Designing a minibinder for the ribonuclease P protein

How does a small helical protein grip a surface crowded with positive charge? The chosen site on the ribonuclease P protein component from Armatimonadota mixes arginines with phenylalanines and stretches of backbone, so a binder has to contend with charge, grease and hydrogen bonding at close quarters. All structures and binding effects described here come from computation, and none has been measured.

The target sequence is: MKTGLTRARFEEVFSTGKRVQAKFCRLMALPGEGRVGFAVSRKVGSIARRNRVRRRLAAAVRECAEPPDRELDIVVGARPEAADADFFEIVADLKQALTKMRERWESE

The starting binder, 64 residues long, is: SVEDWENFVSAMIESGYTLEEASAQLSFISKLMENYDEDSPEYEELSFAFELLFMDAREKKAEQ

The two are predicted to dock like this:
């Protein structure tokens, strides 16, 4: 997965994407080119804490860097619990959420 | 450096801003991203700065 969405695509995926809820994150996704953006709420806390959580989620996405058929553009939303969670628990949660999201786009 | 944009947006948020200022800055960052290869580290870091400000401003607006 590659990081960085255009303004228009980030807004579109964030607003209209199918959603998957997970323990440390939430996913919004639409069919696309396999690009990833990040949504970190004010509820996470200070700017420094929000930037740290975003960096941890970006690293977790890289840890999940499998080459699925890059069919989705995804926005990864942070839950406040992600700020203090174990990194590899975040990775496991994200992997499960990505599998569920792919299934939602493949199911009827 | 690329981190300069993240720091700039962080300082803007900490010092306070109007929604009008956020809109202008989001547009500027978005246009600046067009100057970089979408696989470059510069594009990635500008996208992070955009996403940070977008979320902050959206939630600031919702609180009004």
């Amino acid at each position: 997965m590659k990081t960085g969405l255009t303004r228009a695509r980030f807004e579109e995926v964030f607003s209209t994407g199918k959603r998957v809820q997970a323990k440390f994150c939430r996913l919004m996704a639409l069919p696309g080119e396999g690009r990833v953006g990040f949504a970190v709420s004010r509820k996470v806390g200070s700017i420094a804490r929000r930037n740290r959580v975003r960096r941890r989620l970006a690293a977790a996405v890289r840890e999940c860097a499998e080459p699925p058929d890059r069919e989705l553009d995804i926005v990864v939303g942070a839950r406040p619990e992600a700020a203090d969670a174990d990194f590899f628990e975040i990775v496991a949660d994200l992997k499960q959420a990505l599998t569920k999201m792919r299934e939602r786009w493949e199911s009827e | 450096s690329v981190e300069d944009w993240e720091n700039f947006v962080s300082a803007m948020i900490e010092s306070g801003y109007t929604l009008e200022e956020a809109s202008a800055q989001l547009s500027f960052i978005s246009k600046l991203m067009e100057n970089y290869d979408e696989d470059s580290p510069e594009y990635e870091e500008l996208s992070f700065a955009f996403e940070l400000l977008f979320m902050d401003a959206r939630e600031k607006k919702a609180e009004q």

The binder's third helix supplies most of the interface, helped by the first two and a loop. Each trial modifies the best design so far and is judged against it.

Binder F48, in the third helix, rests against target F38 and R54. What does F48D do to predicted recognition of the target? Recognition suffers badly. The aspartate forms a salt bridge with target R54 but loses touch with F38, and binder E38 and E63 also give up interactions. A charge pair is probably poor compensation for the ring's broad nonpolar surface, and F48 stays.

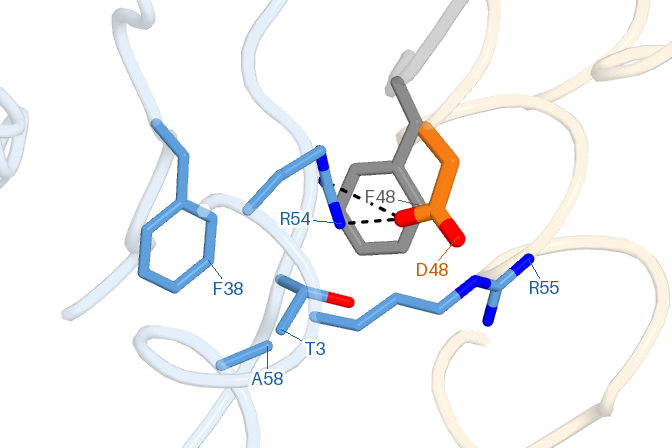
F48D beside target F38 and R54, with the old side chain in gray, the new one in orange and target residues in blue. These views use one predicted model apiece and draw its polar contacts as dashes; the text follows the consensus of the predictions, so the two can differ.

Binder F8, in the first helix, has no lasting contact with the target. If we make F8K, do we lose predicted affinity? No, we gain it, and K8 is carried forward. The lysine makes no lasting contact either, so the interface offers no explanation.

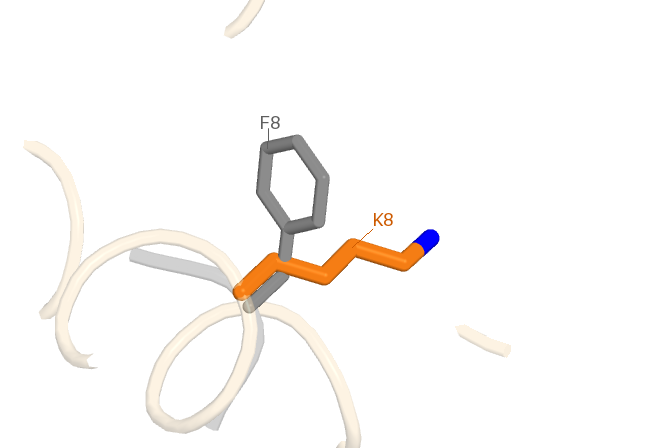
F8K, with no target residue near enough to draw.

Binder loop residue E38 meets target R35 through a salt bridge and a backbone hydrogen bond, but also lies near the negative target E33. Binder F54, in the third helix, touches target F10 and E11. With E38K/F54Y, is modelled binding tightened or loosened? Tightened, by the look of it, and both replacements are kept. K38 gives up the salt bridge but retains the backbone bond, while Y54 touches what the phenylalanine did. Relief of the repulsion with target E33 may help, though the two replacements cannot be credited separately.

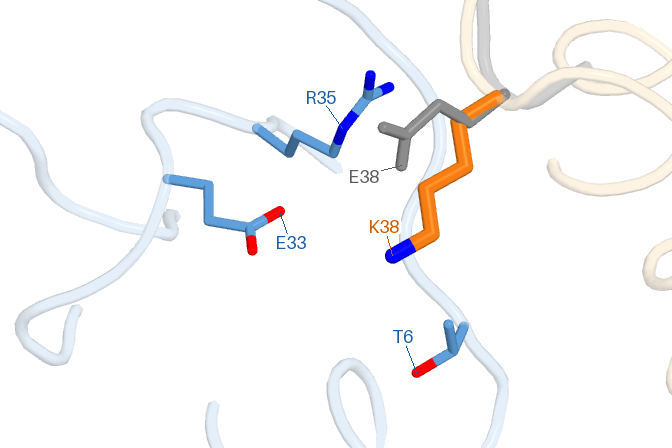
E38K near target E33 and R35.

Binder E51, midway along the third helix, nestles against target F10, G37 and F38 and hydrogen-bonds to the backbone of F38. How does E51Q affect predicted recognition? It looks essentially the same, so E51 stays. Glutamine keeps the hydrogen bond and the contacts with target F10 and G37, suggesting that shape and hydrogen bonding matter more here than charge.

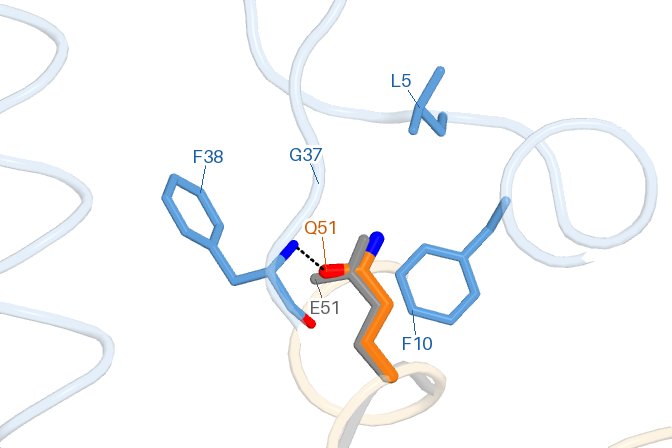
E51Q near target F10, G37 and F38.

Further along that helix, binder M55 touches target F14 and A39, and binder R58 leans on the same F14. Does M55V/R58H cost predicted affinity? No, affinity holds, but without a gain the pair is set aside. Valine touches target F10 and A39, while H58 and now binder Y54 meet target F14. This nonpolar patch seems to accept more than one arrangement.

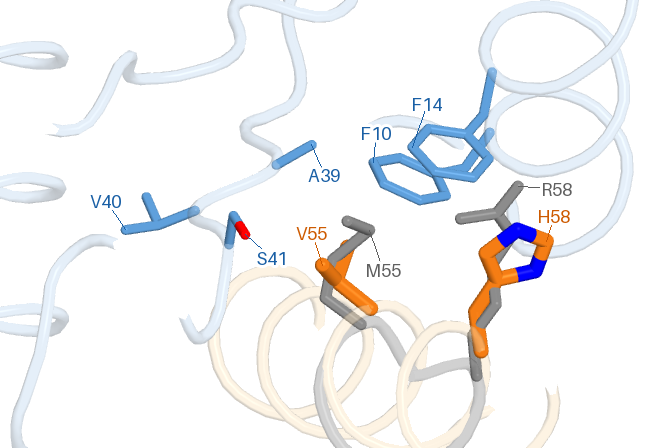
M55V/R58H near target F10, F14 and A39.

Binder Y17, in a loop, only grazes target R42, while binder M55 sits on target F14 and A39. Does Y17D/M55G tighten or loosen modelled binding? It loosens it drastically, and the pair is dropped. The binder can no longer be placed reliably, so there are no new contacts to read. Glycine removes the nonpolar surface that both methionine and valine offer and may weaken the helix, but Y17D could share the blame.

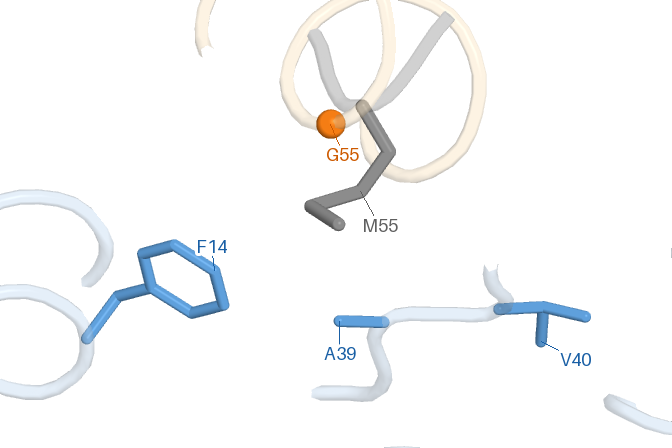
M55G near target F14, A39 and V40.

Binder E51 lies against target F10, G37 and F38, and binder D56, also in the third helix, forms salt bridges with target R42 and R50. What happens to predicted recognition with E51W/D56Q? It deteriorates severely, and neither replacement is kept. No trustworthy bound arrangement emerges. Tryptophan may be too bulky for its spot, and glutamine lacks the charge to pair with the arginines; either could be responsible.

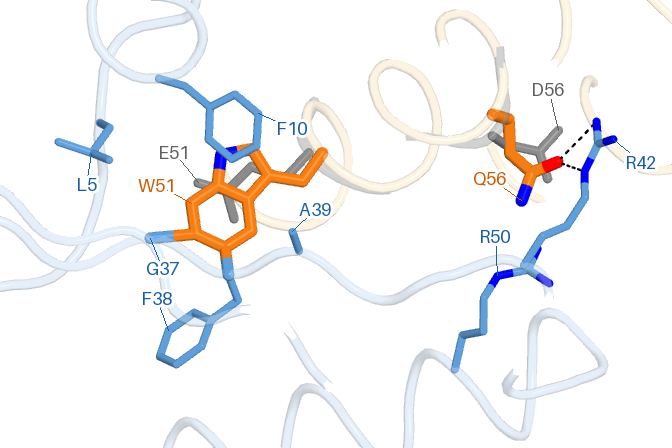
E51W/D56Q near target F10, F38, R42 and R50.

Early in the third helix, binder E44 hydrogen-bonds to target T3, while binder Y54 covers target F10 and E11. If we make E44D/Y54L, do we lose predicted affinity? Yes, it falls steeply, and the pair is discarded. D44 keeps the hydrogen bond and gains a salt bridge with target R54, but binder E6 loses its hold on that arginine and on target N51. L54 reaches only target F10. The lost ring and the rearranged charges are both plausible causes.

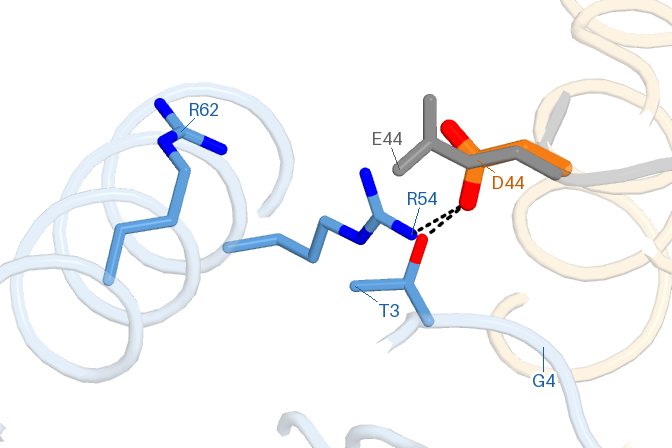
E44D near target T3 and R54.

Binder I13, in the first helix, presses against target I47. With I13L, is modelled binding tighter or looser? Seemingly neither, so I13 remains. Leucine meets the same isoleucine, as one might expect from a nonpolar side chain of equal size.

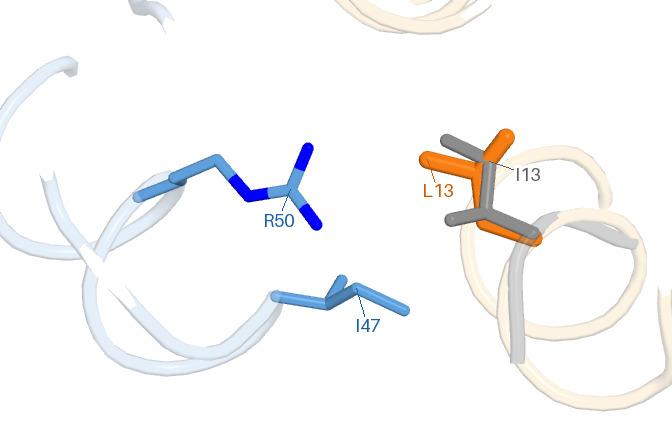
I13L near target I47 and R50.

Binder S27, in the second helix, now only brushes target R7. How does S27D change predicted recognition? Hardly at all, and the serine stays. Aspartate also only skims the arginine and forms no salt bridge, so the added charge apparently has little to work with.

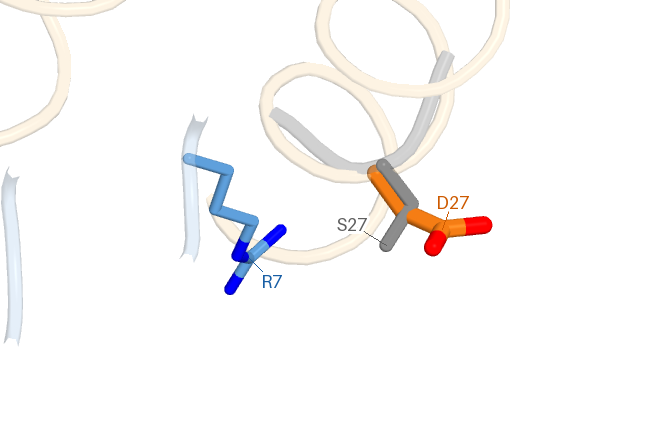
S27D near target R7.

Binder E51 hydrogen-bonds to the backbone of target F38, and binder K60, late in the third helix, sits near the similarly charged target R42. Do we lose predicted affinity with E51Y/K60L? Yes, affinity falls, and both are rejected. L60 removes the repulsion and scarcely meets R42. Y51 still touches target F10, G37 and F38, but hydrogen-bonds to the backbone of target L5 instead. Alongside the glutamine and tryptophan results, this hints that position 51 prefers a slim polar side chain, although neither aromatic is tested alone.

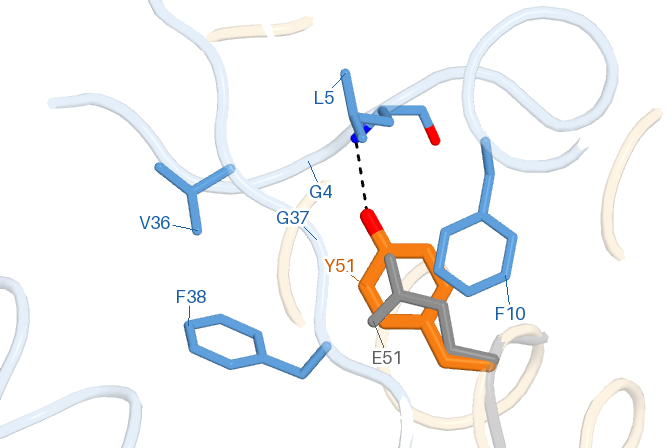
E51Y near target L5, F10, G37 and F38.

Binder F48 lies on target T3, F38 and R54, and binder L52, a helical turn away, is only just in reach of target R50 and N51. Is modelled binding tightened or loosened by F48E/L52K? Loosened, it appears, so the pair is left behind. E48 forms a salt bridge with target R54 and K52 hydrogen-bonds to target N51, but the packing against target T3 and F38 disappears, as do binder E6's salt bridges. L52K complicates the comparison, yet the result echoes F48D: an acid seems a poor substitute for this ring.

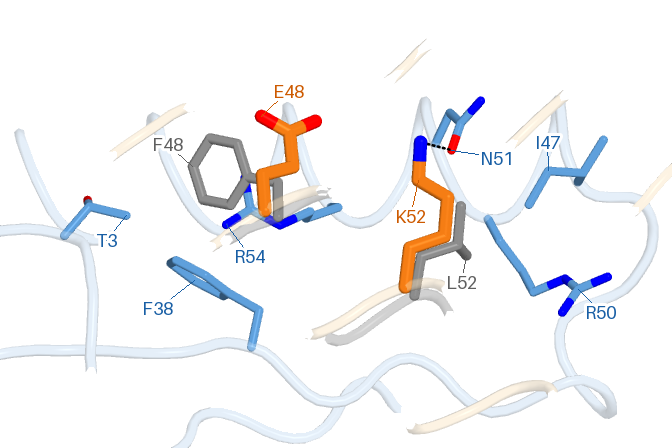
F48E/L52K near target F38, N51 and R54.

Binder loop residue D39 forms salt bridges with target K2 and R35. What is the effect of D39T on predicted recognition? Recognition suffers, and D39 stays. Threonine makes only glancing contact with target K2, so the lost charge pairing is the likely cause.

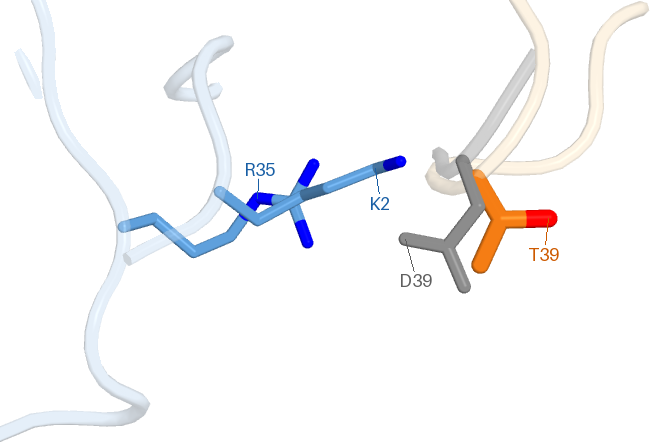
D39T near target K2 and R35.

Near the start of the third helix, binder Y43 touches target G4, while binder E45 has no persistent partner on the target. If we make Y43F/E45S, does predicted affinity drop? No, it rises, and both replacements join the best design so far. F43 spreads across target G4, L5 and T6, and binder K38 gains a salt bridge with target E33, although binder E6 loses contact with target N51 and R55. Without its hydroxyl the ring may settle better against the target's loop. S45 makes no lasting contact, but an indirect contribution remains possible.

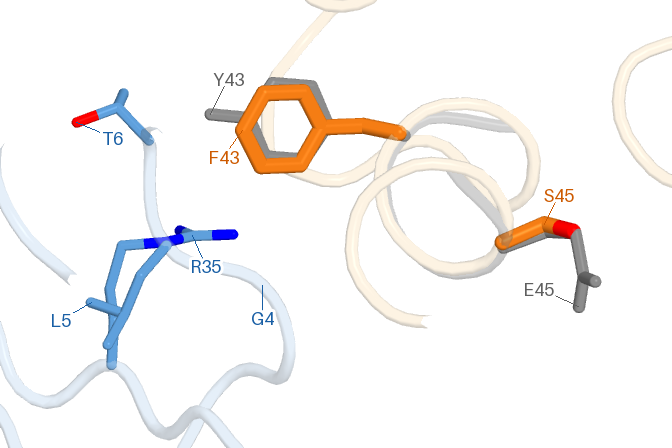
Y43F/E45S near target G4, L5 and T6.

In the binder's loop, K38 now pairs with target E33 and D39 with target R35. With K38R/D39Y, is modelled binding tightened or loosened? Loosened, by the look of it, and neither is kept. R38 retains the salt bridge but brings its positive charge close to target R35, while Y39 rests on target K2 and leaves R35 without that acidic partner. As with D39T, the missing acid is a likely factor, though K38R may contribute.

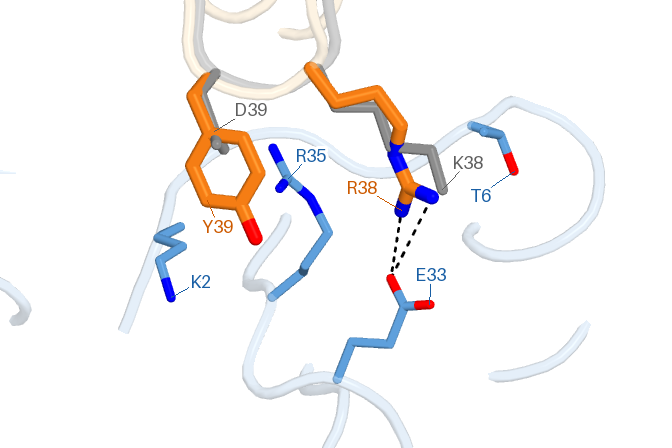
K38R/D39Y near target K2, E33 and R35.

Binder D56 pairs with target R42 and R50, while binder E59, a turn later, hydrogen-bonds to target S41 and the backbone of R42. How does D56E/E59D affect predicted recognition? It looks much the same, so the original acids stay. The salt bridges and hydrogen bonds survive, suggesting that this region tolerates changes in length when the carboxylates remain.

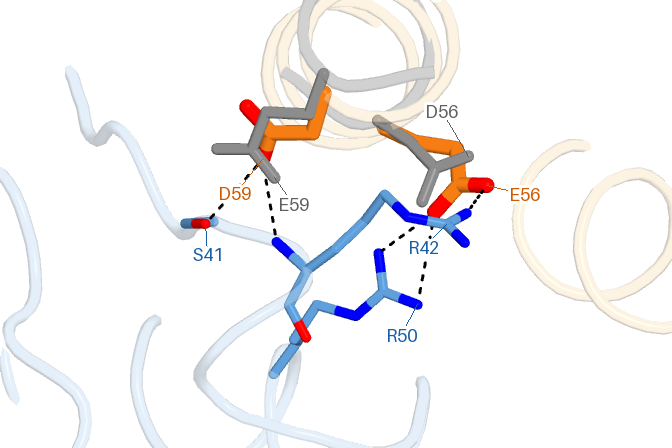
D56E/E59D near target S41, R42 and R50.

Binder S47, in the third helix, lightly touches target G4 and L5. If we make S47N, do we lose predicted affinity? Yes, a great deal, and the serine stays. Asparagine itself only brushes target G4, L5 and R54, but binder F43 loses contact with target L5 and T6, and binder E6 loses its salt bridge with target R54. The larger side chain probably disturbs how its neighbours fit.

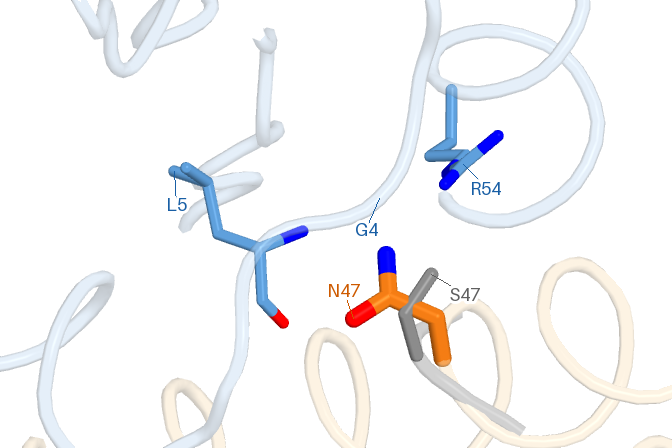
S47N near target G4, L5 and R54.

The best design overall carries F8K/E38K/Y43F/E45S/F54Y. It is predicted to bind far better than the starting design, and its interface is modelled with confidence.

Its sequence is: SVEDWENKVSAMIESGYTLEEASAQLSFISKLMENYDKDSPEFESLSFAFELLYMDAREKKAEQ

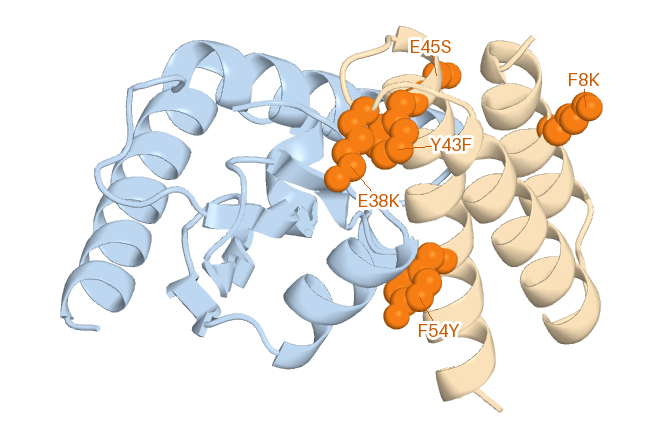
The whole final complex, with the target in pale blue, the binder in pale orange and side chains that differ from the start as orange spheres.

For this target, the predictions favor a helix that covers the nonpolar surface and places acids at particular basic residues. The cover comes from binder F48 against target F38 and R54, F43 along target G4 to T6, an aromatic at binder position 54 against target F10, and methionine or perhaps valine at binder position 55 by target A39. Binder position 13 can meet target I47 with isoleucine or leucine. Binder position 51 suits glutamate or glutamine, which reach the backbone of target F38, and position 47 seems to need to stay small.

The favored charges are local: acids at binder positions 39, facing target R35, and 56 and 59, around target R42, but a lysine at binder position 38 beside target E33. Lysine is also preferred to phenylalanine at binder position 8, for reasons the contacts do not reveal. The predictions argue against trading the ring at binder position 48 for a salt bridge, removing the acid at 39 or enlarging 47 to asparagine. More tentatively, since these come from paired replacements, they discourage aromatics at 51, leucine at 54, glycine at 55 and a neutral side chain at 56.